# A minibinder against a DUF3786 domain

A phenylalanine on one of the target's helices lies beneath the binder's first helix, with two aspartates close by. The target is a DUF3786 domain-containing protein from the TACK group, and the binder is a 64-residue design with three helices. Structures and changes in binding alike come from a model's predictions, not from measurements.

Target: MEARSTLRPSDLIDIRGFEGGQAHHRFLVESLKQRLPVIKHLSRDDAARVAEALGGELVDFKIDEATEWALKVSPFKGFYIYFVLQRYSPEFEDRLLAFYNKEAPELGVPAEDASDFTVLYANAIIYAARRTLNRELPRLSRYL

Starting binder: QGSDNQDEYESLRKVVNISQARKSSSIDEEEKEYFKRKIFKFLKKVYGDNESKAKFLFQSLMDD

Folding the sequences together gives this model.
Amino acid sequence: MEARSTLRPSDLIDIRGFEGGQAHHRFLVESLKQRLPVIKHLSRDDAARVAEALGGELVDFKIDEATEWALKVSPFKGFYIYFVLQRYSPEFEDRLLAFYNKEAPELGVPAEDASDFTVLYANAIIYAARRTLNRELPRLSRYL
Amino acid sequence: QGSDNQDEYESLRKVVNISQARKSSSIDEEEKEYFKRKIFKFLKKVYGDNESKAKFLFQSLMDD
């Protein structure tokens, strides 16, 4: 089935598009990887319910054919985070990625802040999932 | 418009800063509770029109 997207990869940037972004890229990738064991259990329908709880939405965006869902949230006006889950298992490890609207750096938000807000919202996704879904999800080694 | 999102950004930056300070091993339980209340006040300020969002963000900053 051929998928259609209202967002294209050229509409978004990753953390490296922000001031200081190269220095924060590895940290953010590892932070999202740490949350992946919980977040990977969200189906498309689960992710839609979680997005609604956070004032966000699922969007029609695909990195590749493995893209399961793309979840858009907004920490504040004009700054958008897109969490994208790619399902590759069992052959390869699943991935959780974050992208941003390409205009976000123009708000003067440095990569450190963008990264902090992204981790904040990744945690919020987990907590919203536990509250809004009627099933048990794995616990992380920390408070999640 | 620009000042609106700048105010929201700065408030959210404060929330994150206070949360990081709250997780310091050098503060006692009274200080942790004080910071918890401040975080809640700032989140209600930024997200008061979406109580669900505010609660889940608050929970993501707390580890109760």

That phenylalanine is the target's F117, and the aspartates are D113 and D116. Every mutation is in the binder, and each variant is compared with the template, the best design up to that point.

## Helix 1 and the aspartates

After R13→N, how well does the binder bind? Probably far less well than before. The binder's R13 forms salt bridges with the target's D113 and D116, and with asparagine there the model cannot place the binder reliably. A short, neutral side chain presumably makes a poor partner for these acids.

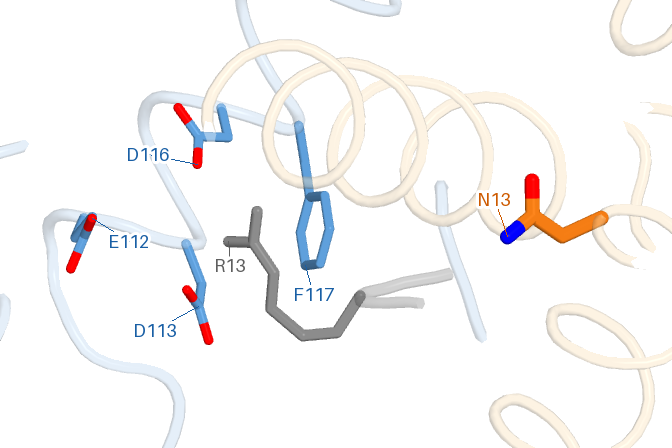
R13→N laid onto the template's pose near the target's D113 and D116, with the old side chain gray, the new one orange and target residues blue. Only one of the repeated predictions is pictured each time, with dashes for its possible hydrogen bonds; the discussion ignores those that don't recur across predictions.

Does N5→T/Q6→Y/E8→I/L12→G make binding tighter or looser? Much looser, by prediction, with no dependable pose. In the template, N5 and E8 hydrogen-bond to the backbone of the target's K77, Q6 grazes its L107, and L12 rests against its P75 and F117. Glycine removes that nonpolar contact and tends to destabilize helices, but any of the mutations could be responsible.

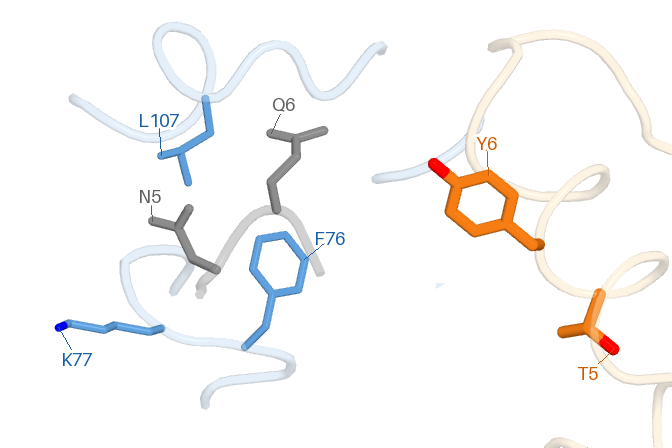
N5→T and Q6→Y laid onto the template's pose, beside the target's F76, K77 and L107.

Would R13→E help or hurt? It is predicted to hurt badly, and the binder's placement again becomes uncertain. Glutamate puts a negative charge where arginine paired with the target's D113 and D116, plausibly turning attraction into repulsion.

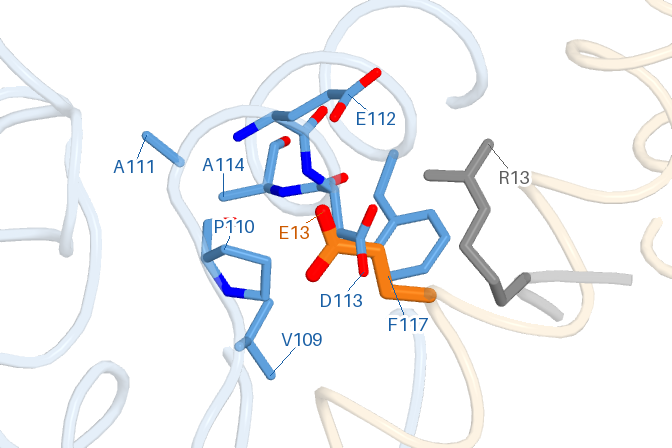
R13→E laid onto the template's pose, near the target's E112, D113 and F117.

## The loop before helix 3, and the aromatic patches

How would binding shift with N50→S? It would likely weaken. The binder's loop residue N50 brushes the target's A53, L54 and G55, while serine makes no lasting contact. Elsewhere, the binder's K55 approaches the target's like-charged R131, and its D63 gains a hydrogen bond to the target's Y127. These mixed changes offer no clear explanation.

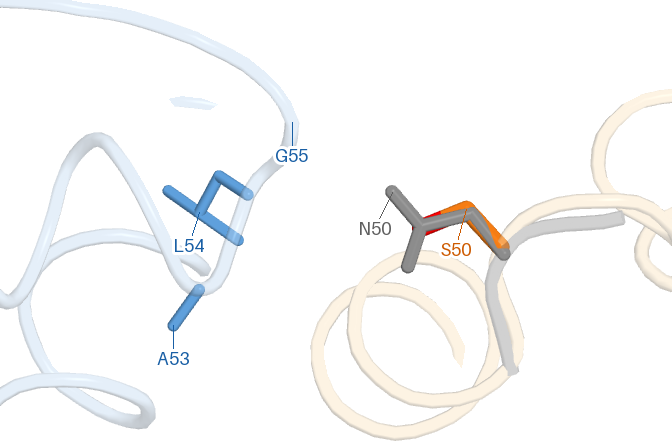
N50→S beside the target's A53, L54 and G55.

Does Y9→F strengthen binding? No, predicted binding gets much weaker, and no trustworthy pose emerges. The binder's Y9 lies among the target's F76, V109, D113 and F117 and hydrogen-bonds to D113. Phenylalanine keeps the ring but lacks the hydroxyl, which suggests that this template depends on the bond.

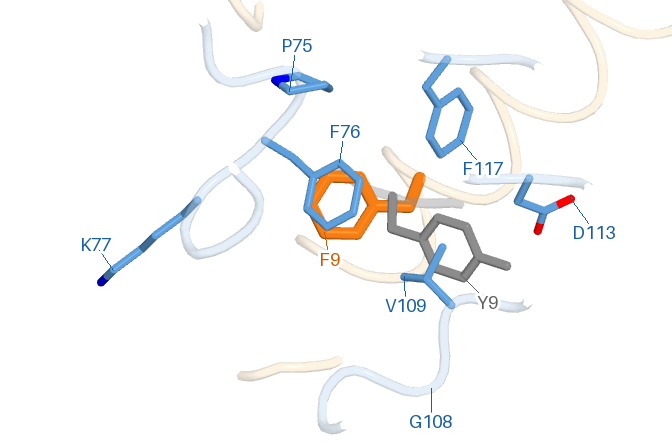
Y9→F laid onto the template's pose, among the target's F76, V109, D113 and F117.

How well does the binder bind after S60→V? Probably better than before. On helix 3, serine hydrogen-bonds to the backbone of the target's L120 and touches its N123, A124 and Y127. Valine gives up the bond but keeps those three neighbors, and its methyl groups may suit the largely nonpolar spot better. The gain comes even though the binder's N5 loses its bond to the target's K77, and R13 its bridge to D116. This variant becomes the template.

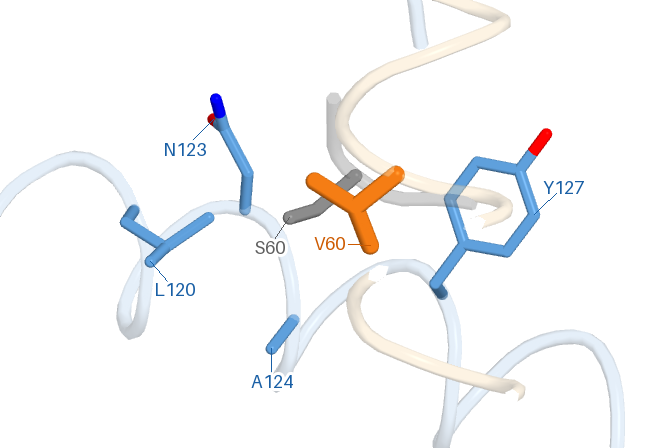
S60→V among the target's L120, N123, A124 and Y127.

Is binding tighter or looser with N5→W/Y47→M/V60→Q/D64→F? Far looser, the model predicts, and it finds no settled arrangement. Methionine cannot reproduce Y47's hydrogen bonds to the target's Y121 and P75 backbone, and glutamine brings a longer, polar group to valine's spot. Large rings also replace N5, against the target's K77, and D64, which skims its N123 and Y143. The causes cannot be separated.

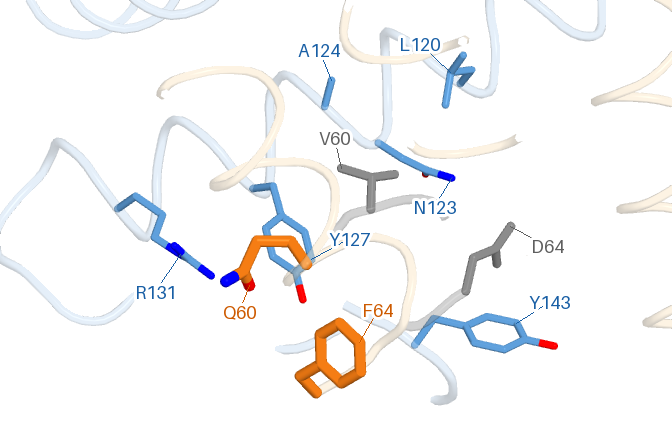
V60→Q and D64→F laid onto the template's pose, near the target's N123, A124, Y127 and Y143.

## Along helices 1 and 3

Would Q20→K help or hurt the interaction? It is expected to help. The binder's glutamine only just reaches the target's D116, whereas lysine forms a salt bridge with it. The likely benefit is a positive partner for the aspartate that R13 no longer bridges. K20 joins V60 in the template.

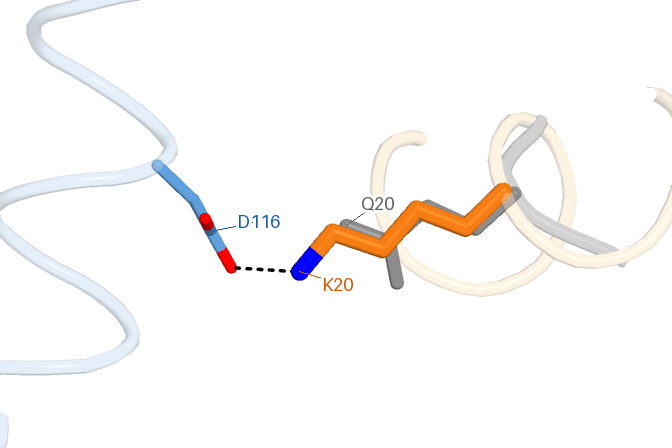
Q20→K next to the target's D116.

How would binding shift if the binder took on Q6→K/K53→A/Q59→E/D64→G? It would likely weaken. The binder's K53 hydrogen-bonds to the target's Y121 and to the backbone of its L54 and S74. Alanine loses those bonds, leaving a backbone bond to the target's A53 and a contact with L54. Positions 6 and 64 lose their faint contacts, while E59 gains a salt bridge to the target's R131. Losing the lysine may outweigh that gain, though this variant cannot establish it.

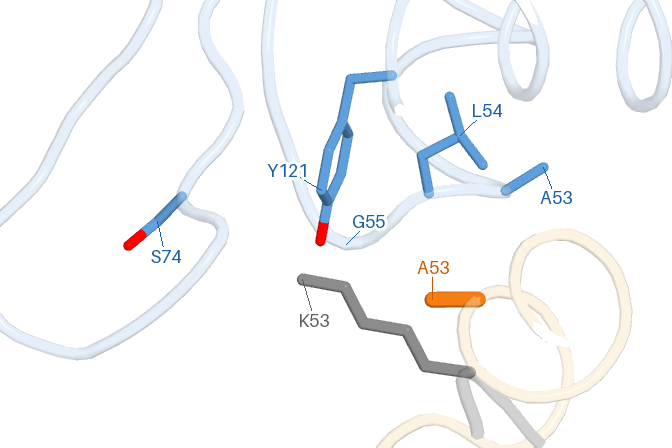
K53→A near the target's A53, L54, S74 and Y121.

Does E8→A/Y9→F/L12→F/L61→I strengthen binding? No, predicted binding stays about the same, and the template stands. The binder loses E8's hydrogen bond to the target's K77 and Y9's to D113, while I61 keeps leucine's contact with the target's L120. F12 spreads beyond the target's P75 and F117 to F76, L120 and Y121. So Y9→F, costly alone in the starting design, is tolerated here. The larger ring at 12 may compensate, or V60 and K20 may make the hydroxyl less necessary.

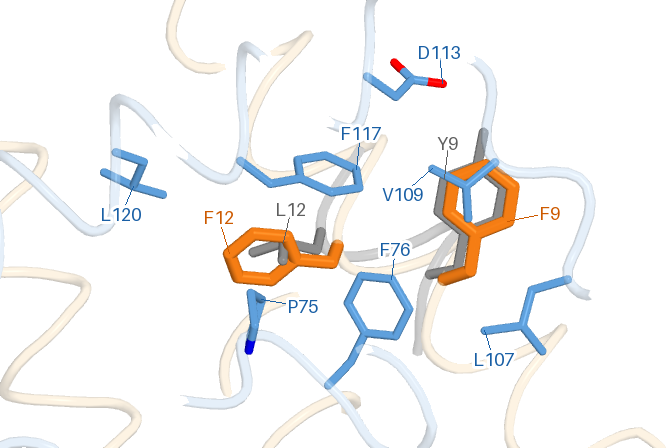
Y9→F and L12→F near the target's P75, F76, D113, F117 and L120.

After N5→L/K20→M/K53→G/Q59→R, how well does the binder bind? Probably far less well, and its position is unresolved. Methionine cannot form K20's salt bridge with the target's D116, and glycine strips away K53's side chain. Arginine at 59 could repel the target's R131, while leucine replaces an asparagine touching its K77. Several of these changes could contribute.

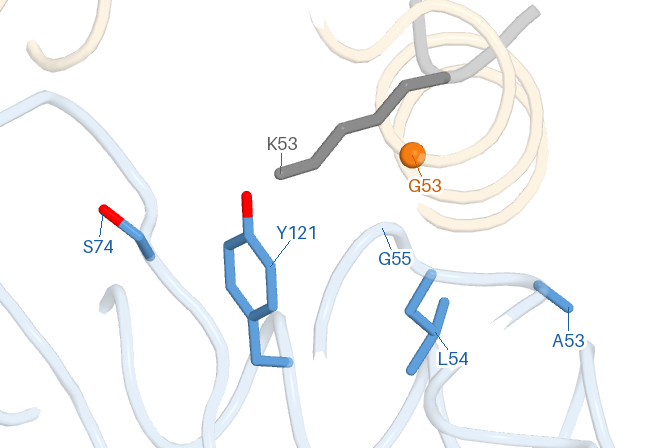
K53→G near the target's L54, S74 and Y121.

## The target's loop from S74 to K77

Does E8→L tighten or loosen binding? Neither; the prediction is about the same. Leucine still lies against the target's F76 but cannot hydrogen-bond to the K77 backbone. The binder's N5 regains its own bond to that backbone, perhaps covering the loss. The template keeps E8.

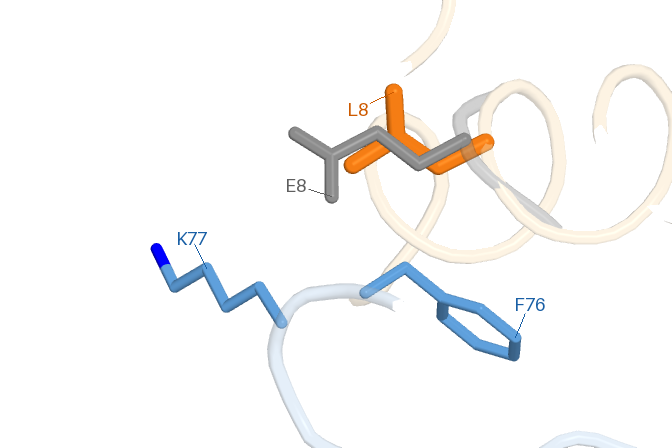
E8→L beside the target's F76 and K77.

Would N5→A help or hurt? Neither, really, according to the model. Alanine touches the target's K77 just as asparagine does in the template, so the amide seems dispensable. The template is unchanged.

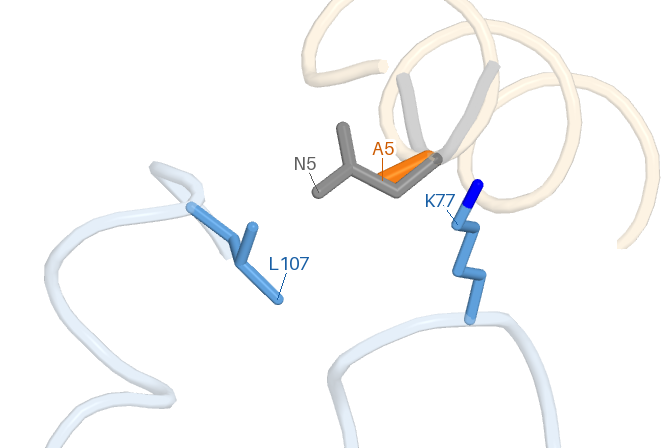
N5→A near the target's K77 and L107.

What would D4→T/L12→A/K53→R/D63→S do to binding? It would likely weaken it greatly. The binder's A12 touches the target's F76 and F117 but loses P75. R53 keeps lysine's charge, yet merely rests on the target's L54, without the bonds to L54, S74 and Y121. S63 trades a hydrogen bond with the target's Y127 for contact with Y143, and T4 loses a faint touch on K77. The damage may be shared, but charge alone does not appear to preserve K53's contacts.

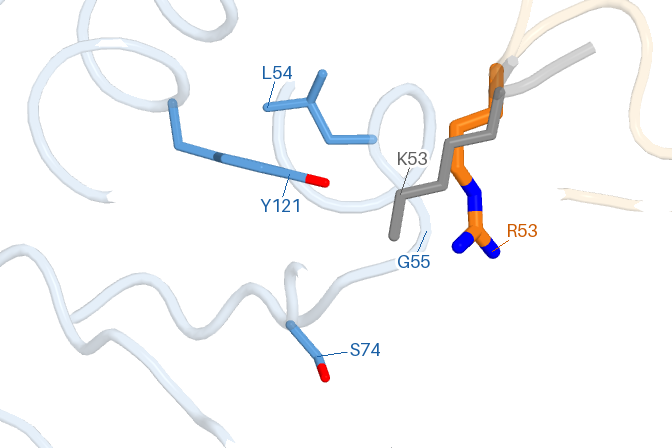
K53→R near the target's L54, S74 and Y121.

## Helix 3 and the charged edges

Does N5→A/K55→Q/L57→M/Q59→E strengthen binding? Yes, in the prediction it does. The binder's E59 adds a hydrogen bond to the target's Y127 and a salt bridge to R131. Flexible M57 keeps the target's L120 and Y121 and also reaches A124. A5 still touches the target's K77, and position 55 has no lasting contact either way. The binder's K20 and K23 also pick up the target's Y143 and R142, respectively. Since N5→A did little alone and Q59→E appeared earlier in a weaker variant, no single mutation earns the credit. All four enter the template.

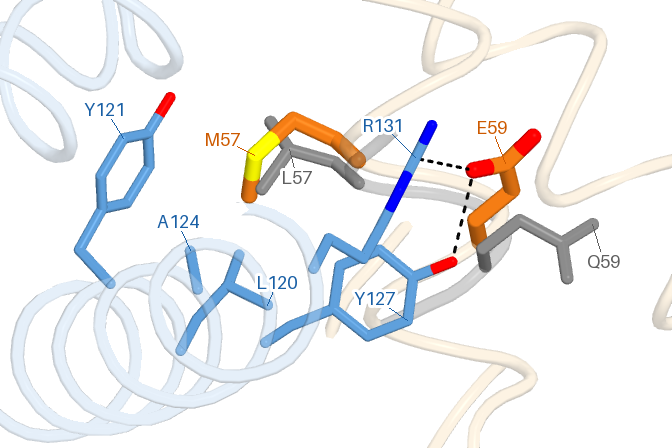
L57→M and Q59→E near the target's L120, Y121, A124, Y127 and R131.

How well does the binder bind after S52→L? Probably far less well than before. Serine has no persistent partner in the template, whereas leucine meets the target's A53. Meanwhile the binder's K20 and K23 lose the target's Y143 and R142. The added bulk may shift the binder, although these contacts hardly explain so large a drop.

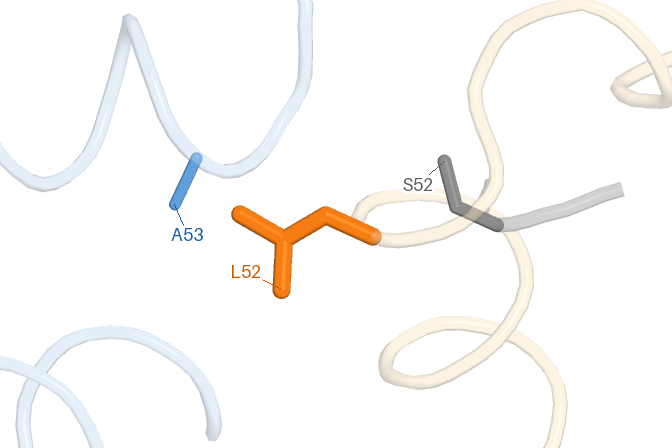
S52→L beside the target's A53.

With R13→K, is binding tighter or looser? Neither; it is predicted to be about the same, so arginine stays. Lysine preserves both the contact and the salt bridge with the target's D113. Set beside the asparagine and glutamate variants, this suggests that a long, positive side chain is what counts.

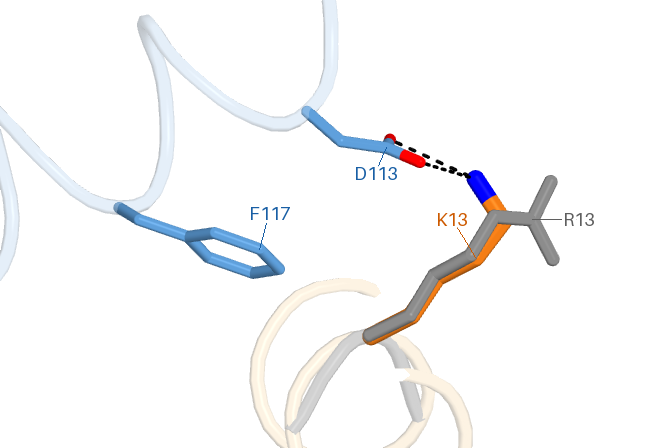
R13→K beside the target's D113 and F117.

Would D4→K/R13→H/F56→W/E59→K help or hurt? The model expects it to hurt a great deal. The binder loses salt bridges from D4 to the target's K77, from R13 to D113 and from E59 to R131. W56 leaves the target's L54 and extends to R131 and T132, and the binder's K20 and K23 again lose Y143 and R142. Broken charge pairing is a plausible cause, but tryptophan's effect is not isolated.

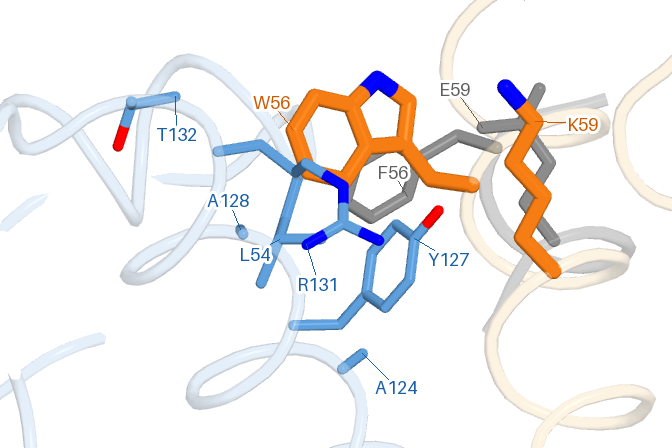
F56→W and E59→K near the target's L54, Y127, A128, R131 and T132.

How would binding shift with F56→L? It would probably not shift, and the template keeps F56. Phenylalanine spans the target's L54, Y127 and A128, while leucine retains only Y127, so the full ring seems unnecessary. The binder's K20 and K23 lose the target's Y143 and R142 here too, suggesting that this loss alone does not explain the earlier declines.

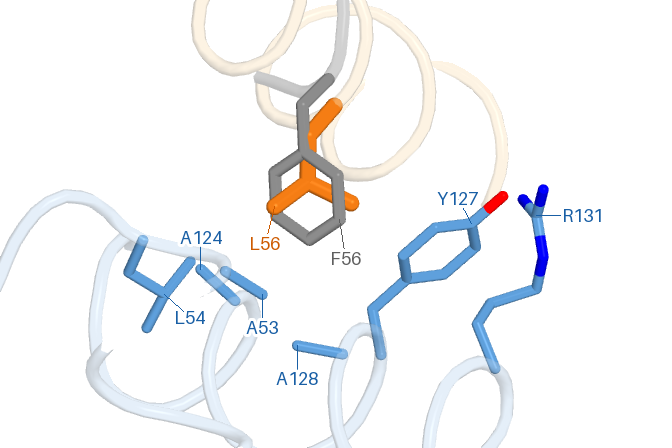
F56→L near the target's L54, Y127 and A128.

## The whole interface

The best design carries N5→A/Q20→K/K55→Q/L57→M/Q59→E/S60→V. It is predicted to bind far better than the start, with a confidently modelled interface.

Final binder: QGSDAQDEYESLRKVVNISKARKSSSIDEEEKEYFKRKIFKFLKKVYGDNESKAQFMFEVLMDD

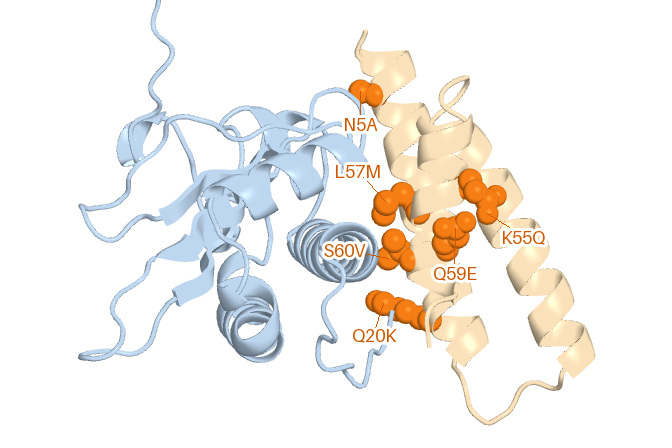
The final complex, with the target pale blue, the binder pale orange and side chains that differ from the start as orange spheres.

What does this target want from a binder? On helix 1, the predictions favor arginine or lysine at 13 for the target's D113, and lysine at 20 for its D116. Around the target's F76 and F117, they favor an aromatic ring at 9, most safely tyrosine, and a sizable nonpolar residue at 12.

On helix 3, they favor valine over serine at 60 and accept phenylalanine or leucine at 56, all against the target's Y127. Methionine at 57 and glutamate at 59, the latter facing the target's R131, are supported only as part of a group. So is retaining the binder's Y47 and K53, which hydrogen-bond to the target's Y121 and neighboring loop.

Binder positions 5 and 8 tolerate some nonpolar replacements. The predictions argue against asparagine or glutamate at 13, serine at 50 and leucine at 52. Less directly, they warn against shrinking the side chain at 12 or placing a positive charge at 59.